Engineer: Which surface of the target does this nanobody cover?

Analyst: It covers a helical face and a neighbouring strand of the bacterial toxin RelG. Both structures and outcomes are computed rather than measured, with each effect coming from a comparison of predicted interfaces.

Engineer: The target sequence is: MFQVIYTAKALKSLSKLDKTQARLIVAWIEKNLVNSSNPRFTGKNIKGDLADWRYRVGNYRILCHIIDQTITIEVVNIGHRKDIYK

The starting nanobody, numbered sequentially rather than by an antibody scheme, is: QWQLVESGGGLVQAGGSLRLSCTASGFPLSLLESGWYRQTAGNEREWVAAILNIGIPIYADSVKGRFTISRDNAKNTVYLQMNSLKPEDTAVYYCAAGPRFSTRNYEVYDYWGQGTPVTVSS

Co-folded model of the target and the binder:
């Protein structure tokens, strides 16, 4: 089952969001990614230096690096769909 | 240097309550992610609860609805209010803090307290 690690960058991005939206995103991650057996069941492959997977929560995106060797989902960035790829 | 000091542990009957405190010195908790872990003899440390820098609390399923984590930035202190205690909650409770966060990987935290024992009798 996969563990989840939030990077300092992802936590800083969360701190800039509306608190209600941040709470919903964290609740989604806790419910859907923490202890998951198939983290690629949802979301989409992306090309990035630090992130290779993307999830959606409303208008927000969760950018991750999924590391099969350590059974880890590393949350690298979180942001609004308009801003996340900048 | 830096220090995390837990207090508030002890012996309590099942159904009872305890409030744990964790006070930091040498660094502000307001800049970090904070949490509580617990460990029983012969087992790995188990995550209990965390409070993110932004004030969002997160709980392990085994304690949801019974435990409440909070932070007082003015006192540089994180609290764990433990209600409806069960014998299964018996453990040494550790406070932890750091710039990263994980619900399962306790090794992401940079700072740890010495632990405070909690015993819940049946």
């Amino acid at each position: 089952m996969f563990q989840v690690i939030y990077t300092a960058k992802a936590l800083k991005s969360l701190s800039k969001l509306d608190k209600t939206q941040a709470r919903l995103i964290v609740a989604w991650i806790e419910k859907n990614l923490v202890n998951s057996s198939n983290p690629r069941f949802t979301g989409k492959n992306i090309k990035g230096d630090l992130a290779d997977w993307r999830y959606r929560v409303g208008n927000y995106r969760i950018l991750c690096h999924i590391i099969d060797q350590t059974i880890t989902i590393e949350v690298v960035n979180i942001g609004h769909r308009k801003d996340i790829y900048k | 240097q830096w220090q995390l000091v837990e207090s508030g542990g002890g012996l309590v009957q099942a159904g009872g309550s305890l409030r744990l405190s964790c006070t930091a010195s040498g660094f502000p908790l307001s800049l970090l992610e904070s949490g509580w872990y617990r460990q029983t003899a012969g087992n790995e440390r188990e995550w209990v609860a965390a409070i993110l820098n932004i004030g969002i609390p997160i709980y392990a399923d085994s304690v949801k609805g019974r435990f409440t984590i909070s932070r007082d930035n003015a006192k540089n202190t994180v609290y764990l209010q433990m209600n409806s205690l069960k014998p299964e909650d018996t453990a040494v409770y550790y406070c932890a803090a750091g710039p990263r966060f994980s619900t399962r990987n306790y090794e992401v935290y940079d700072y740890w307290g010495q632990g405070t024992p909690v015993t819940v009798s049946s």

Each round modifies the incumbent, the best design so far. What comes of the first binder replacement, Thr103 to Arg in CDR3?

Analyst: Predicted binding is essentially unchanged, so the start remains the incumbent. Threonine grazes target Val4 and Val34, while arginine rests against Val34 and forms a salt bridge with target Glu30. The new contacts bring no clear benefit here.

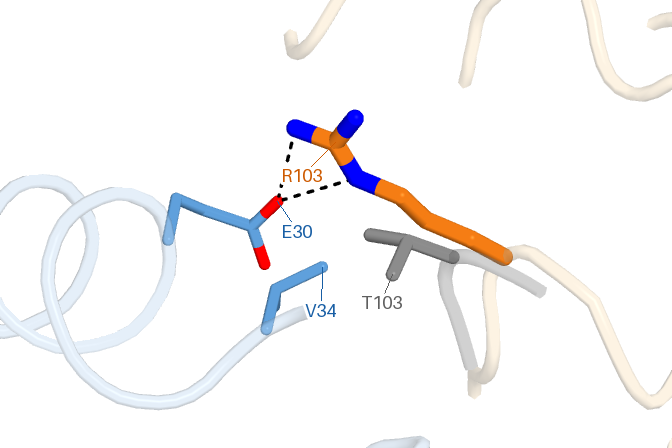
Binder Thr103 to Arg, with the old side chain gray, the new one orange, and target Glu30 and Val34 blue. Dashes in these pictures mark polar contacts in a single prediction; a bond that most other predictions lack is treated as absent in the text.

Engineer: What about Ser102 to Thr with Thr103 to Ala, both in CDR3?

Analyst: The calculation disfavors the pair. Binder Ser102 hydrogen bonds to the backbone of target Val4 and lies against Ile5, while binder Thr103 makes only glancing contact. The variant cannot be placed reliably. An extra methyl at 102 may crowd the target strand, but neither replacement is isolated.

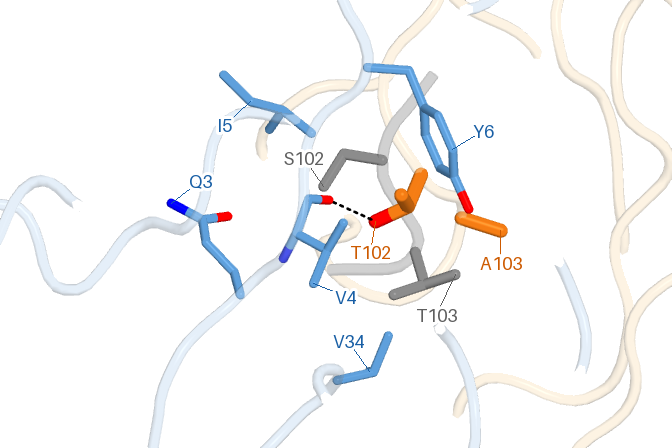
Binder Ser102 to Thr and Thr103 to Ala, with target Val4, Ile5 and Val34.

Engineer: And Pro99 to Glu in CDR3?

Analyst: It is predicted to bind better and becomes the incumbent. Both residues only brush target Ala8 and Leu11, so the contacts do not explain the gain.

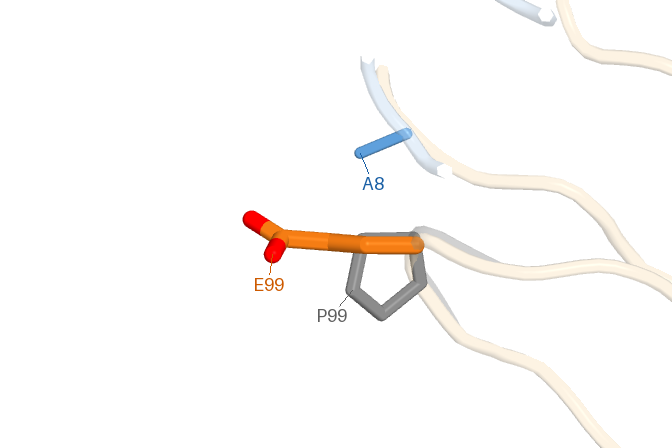
Binder Pro99 to Glu beside target Ala8.

Engineer: Further along that loop, how do Arg104 to Trp and Asn105 to Asp fare?

Analyst: Predicted binding is greatly reduced. In the incumbent, Arg104 hydrogen bonds to target Asn35 and the Met1 backbone, binder Asn105 hydrogen bonds to target Gln3, and both lean on Gln3. The variant has no dependable pose, perhaps because a bulky ring and an acid cannot reproduce that polar network.

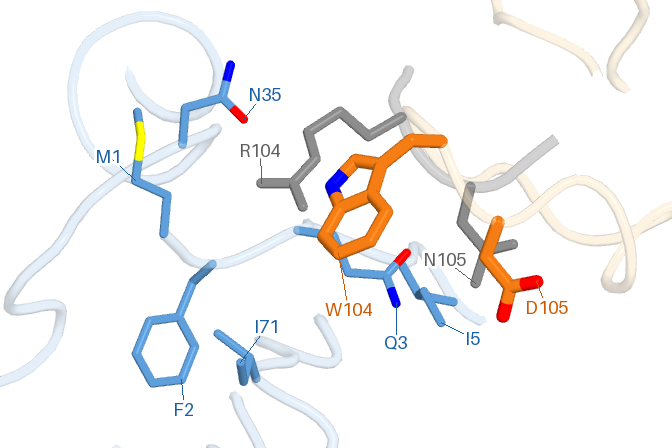
Binder Arg104 to Trp and Asn105 to Asp, with target Met1, Gln3 and Asn35.

Engineer: In CDR2, what happens with Ile56 to Arg and Pro57 to Arg?

Analyst: They are strongly disfavored. Binder Ile56 sits against target Lys19, Ala22 and Arg23, and binder Pro57 just reaches Arg23. The new arrangement is uncertain, but adding positive charges beside this basic patch plausibly causes repulsion.

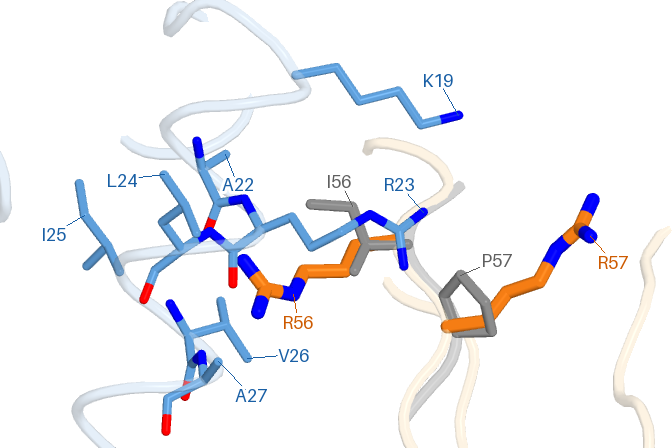
Binder Ile56 to Arg and Pro57 to Arg, overlaid on the incumbent's pose near target Lys19, Ala22 and Arg23.

Engineer: Back in CDR3, Arg100 to Phe with Asn105 to Gln?

Analyst: This variant is predicted to bind much worse. It alters binder Arg100, which lies against target Thr7, and lengthens the amide that bonds to target Gln3. With no trustworthy pose and two replacements, the cause stays open.

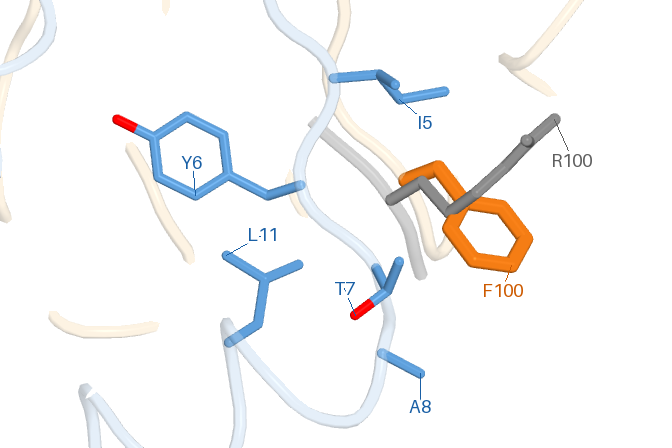
Binder Arg100 to Phe, with target Tyr6, Thr7 and Ala8.

Engineer: How about Ile58 to Leu in CDR2 with Arg100 to Asp?

Analyst: Predicted binding falls sharply. The incumbent's Ile58 touches target Val26 and its Arg100 touches target Thr7, but the variant's contacts are unresolved. Charge reversal is the more drastic chemistry, though this round cannot apportion the loss.

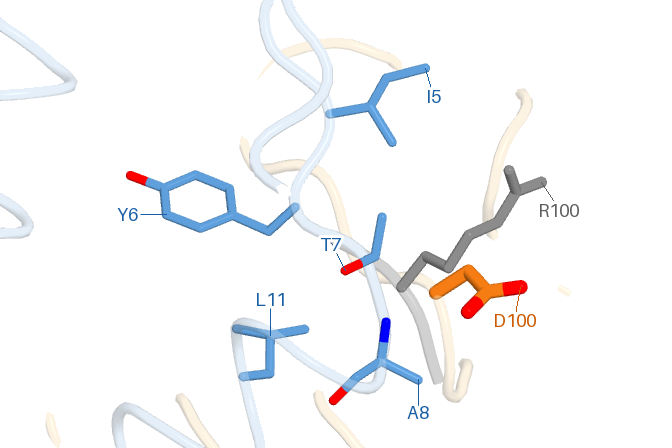
Binder Arg100 to Asp, overlaid on the incumbent's pose around target Thr7.

Engineer: And Arg100 to Ile alone?

Analyst: The calculation strongly disfavors it. No convincing pose emerges, and here the loss belongs to binder position 100. Since aromatic, acidic and branched replacements all appear in poor variants, arginine's reach or charge may matter beyond its modest contact with target Thr7.

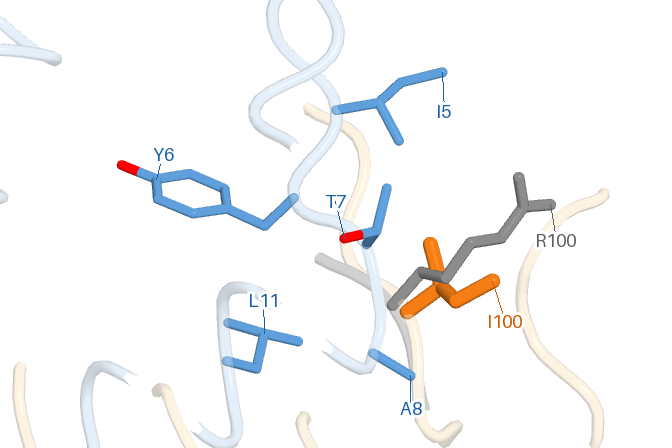
Binder Arg100 to Ile, with target Tyr6, Thr7 and Ala8.

Engineer: What does Ile56 to Asp in CDR2 do alongside Phe101 to Val in CDR3?

Analyst: It greatly reduces predicted binding. Binder Phe101 shares a backbone hydrogen bond with target Tyr6 and nestles against Tyr6 and Leu11. The variant's placement is unreliable, but valine could keep that bond while filling less space. At binder 56, both charges now feature in losses, hinting that nonpolar packing matters, although neither is tested alone.

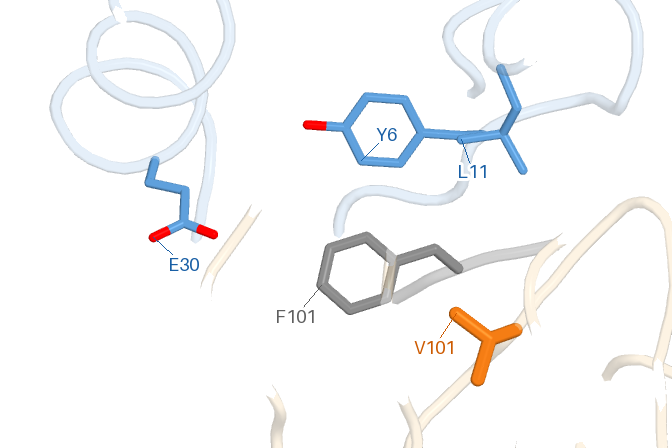
Binder Phe101 to Val, with target Tyr6, Leu11 and Glu30.

Engineer: Suppose Ile58 to Leu is combined with Thr103 to Arg?

Analyst: Predicted binding is greatly improved, and both join Glu99 in the incumbent. Binder Leu58 keeps the contact with target Val26 and adds Glu30. Binder Arg103 trades threonine's faint contacts for a salt bridge to that same glutamate, while binder Arg104 loses its hydrogen bond to target Asn35. The replacements may cooperate around Glu30. Arg103 alone makes little difference in the starting design, and Leu58 is never isolated, so neither gets sole credit.

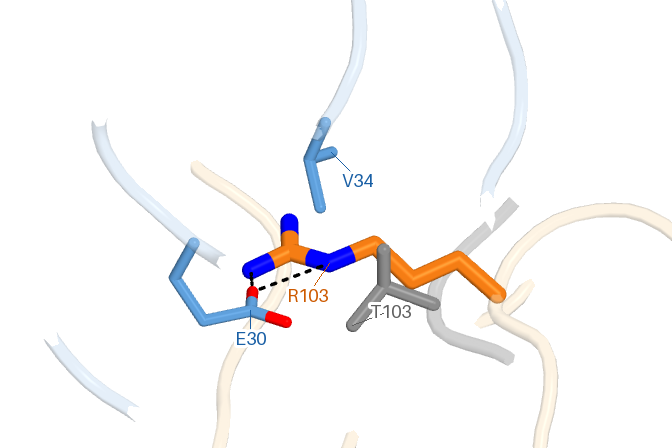
Binder Thr103 to Arg, with target Glu30 and Val34.

Engineer: What follows from Val108 to Arg in CDR3?

Analyst: Much worse binding is predicted. Valine rests on target Ile5, whereas arginine finds no lasting partner. Binder Ser102 and Arg104 also lose their hydrogen bonds to the target backbone at Val4 and Met1, and binder Asn105 leaves target Ile5. This small hydrophobic contact seems to hold the loop along the strand.

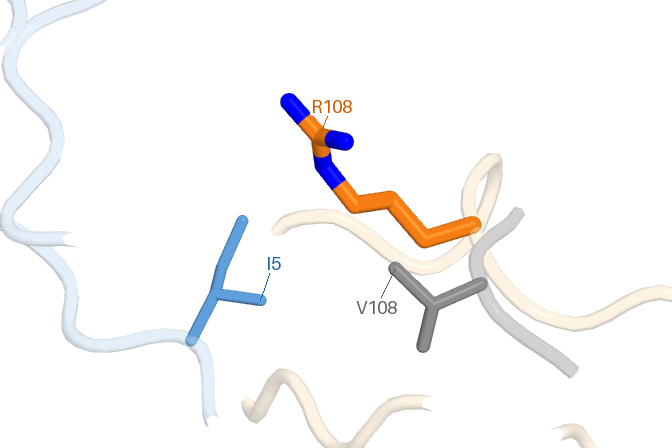
Binder Val108 to Arg beside target Ile5.

Engineer: And Glu99 to Asn?

Analyst: The calculation disfavors it, so glutamate stays. Either residue only skims target Thr7, Ala8 and Leu11. Glutamate's advantage over both proline and asparagine could reflect its charge, but no specific contact shows that.

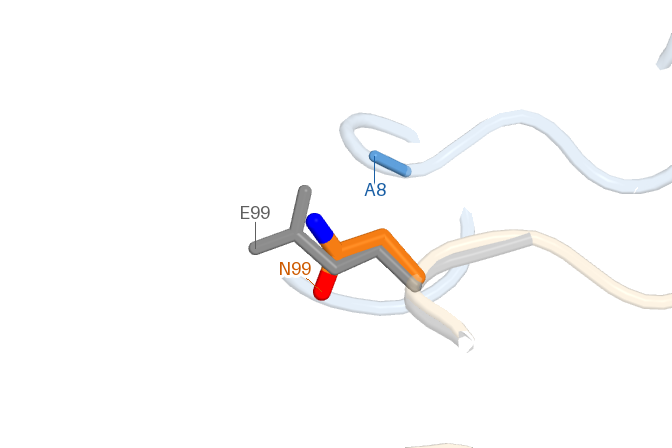
Binder Glu99 to Asn beside target Ala8.

Engineer: In CDR2, how do Leu52 to Tyr and Ile54 to Gln compare?

Analyst: They are predicted to bind far worse than the incumbent. Binder Leu52 meets target Val26, and binder Ile54 covers target Leu14 and Ser15. The variant has no reliable pose; larger or more polar groups may fit these helices poorly.

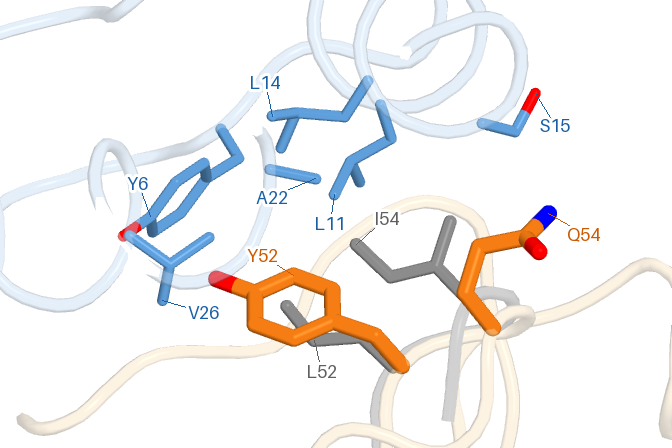
Binder Leu52 to Tyr and Ile54 to Gln, overlaid on the incumbent's pose near target Leu14, Ser15 and Val26.

Engineer: What about Leu52 to Val with Ser102 to Thr?

Analyst: That pair is heavily disfavored. Its geometry is uncertain, but valine may fall short of target Val26, and threonine may disturb the bond to target Val4. Both variants carrying Thr102 lose ground, though each includes another replacement.

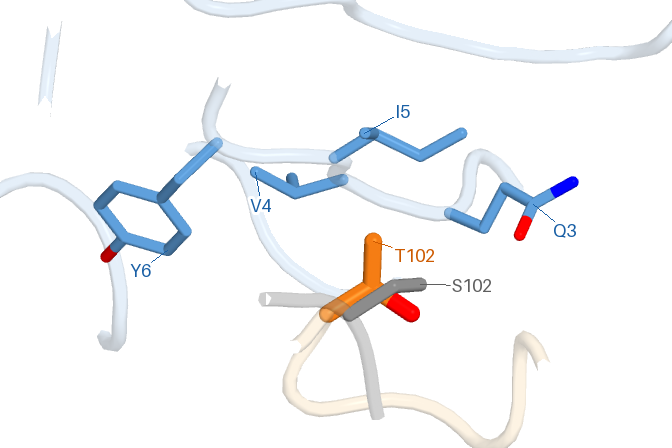
Binder Ser102 to Thr, overlaid on the incumbent's pose near target Val4 and Ile5.

Engineer: In CDR1, what is the effect of Leu31 to Asp with Glu33 to Ser?

Analyst: The calculation strongly favors them, making this the incumbent. Binder position 31 has no persistent target contact before or after. Binder Glu33 lies against target Leu11, which serine hardly reaches, and binder Asn53 now settles against Leu11 and hydrogen bonds to its backbone. The smaller residue may make room for CDR2, though Asp31 could also contribute.

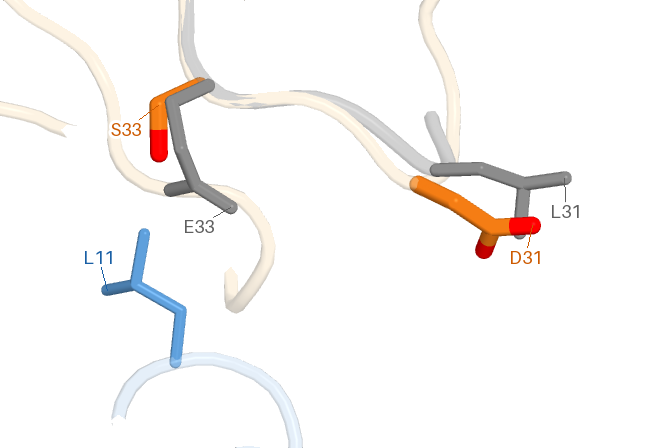
Binder Leu31 to Asp and Glu33 to Ser, with target Leu11.

Engineer: And Pro28 to Thr in the same loop?

Analyst: Predicted binding is about the same, and proline stays. Neither residue keeps contact with the target, which fits that result.

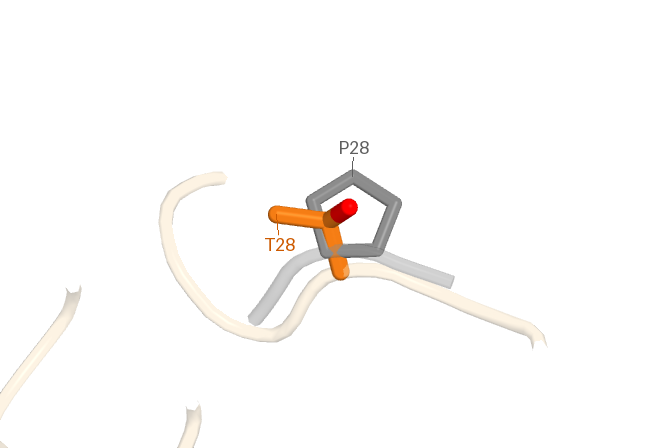
Binder Pro28 to Thr, with no target residue near enough to draw.

Engineer: Which design comes out best overall?

Analyst: The one carrying Leu31 to Asp, Glu33 to Ser, Ile58 to Leu, Pro99 to Glu and Thr103 to Arg. It is predicted to bind far better than the start, with a confidently modelled interface.

Its sequence is: QWQLVESGGGLVQAGGSLRLSCTASGFPLSDLSSGWYRQTAGNEREWVAAILNIGIPLYADSVKGRFTISRDNAKNTVYLQMNSLKPEDTAVYYCAAGERFSRRNYEVYDYWGQGTPVTVSS

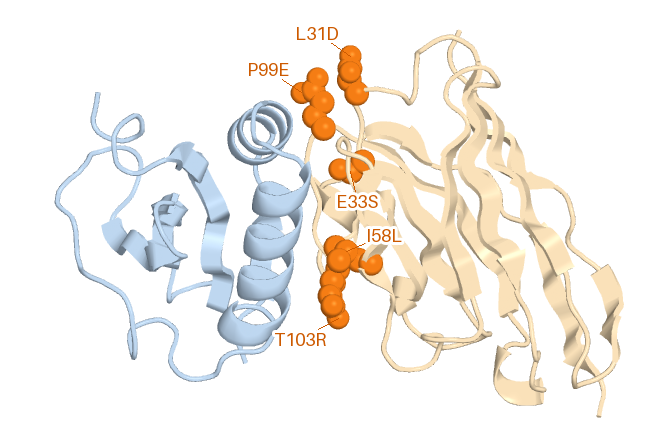
The final complex, with the target pale blue, the binder pale orange and side chains differing from the start as orange spheres.

Engineer: So what does this target want from a binder?

Analyst: On the helices, the predictions favor aliphatic side chains at binder Leu52, Ile54, Ile56 and Leu58, with binder Asn53 bonding to the backbone of target Leu11. Along the strand, they favor binder Phe101 against target Tyr6, a small hydroxyl at binder Ser102 for the target Val4 backbone, and compact binder Val108 on target Ile5.

They also favor the binder's Glu99 and Arg100, its Asp31 and Ser33 as a pair, and its Arg103 together with Leu58 at target Glu30. They disfavor binder Asn99, Ile100 and Arg108 individually. Less certainly, because the evidence comes from pairs, they argue against charging or resizing the CDR2 hydrophobic patch, shrinking Phe101, branching Ser102, or replacing the binder's polar Arg104 and Asn105.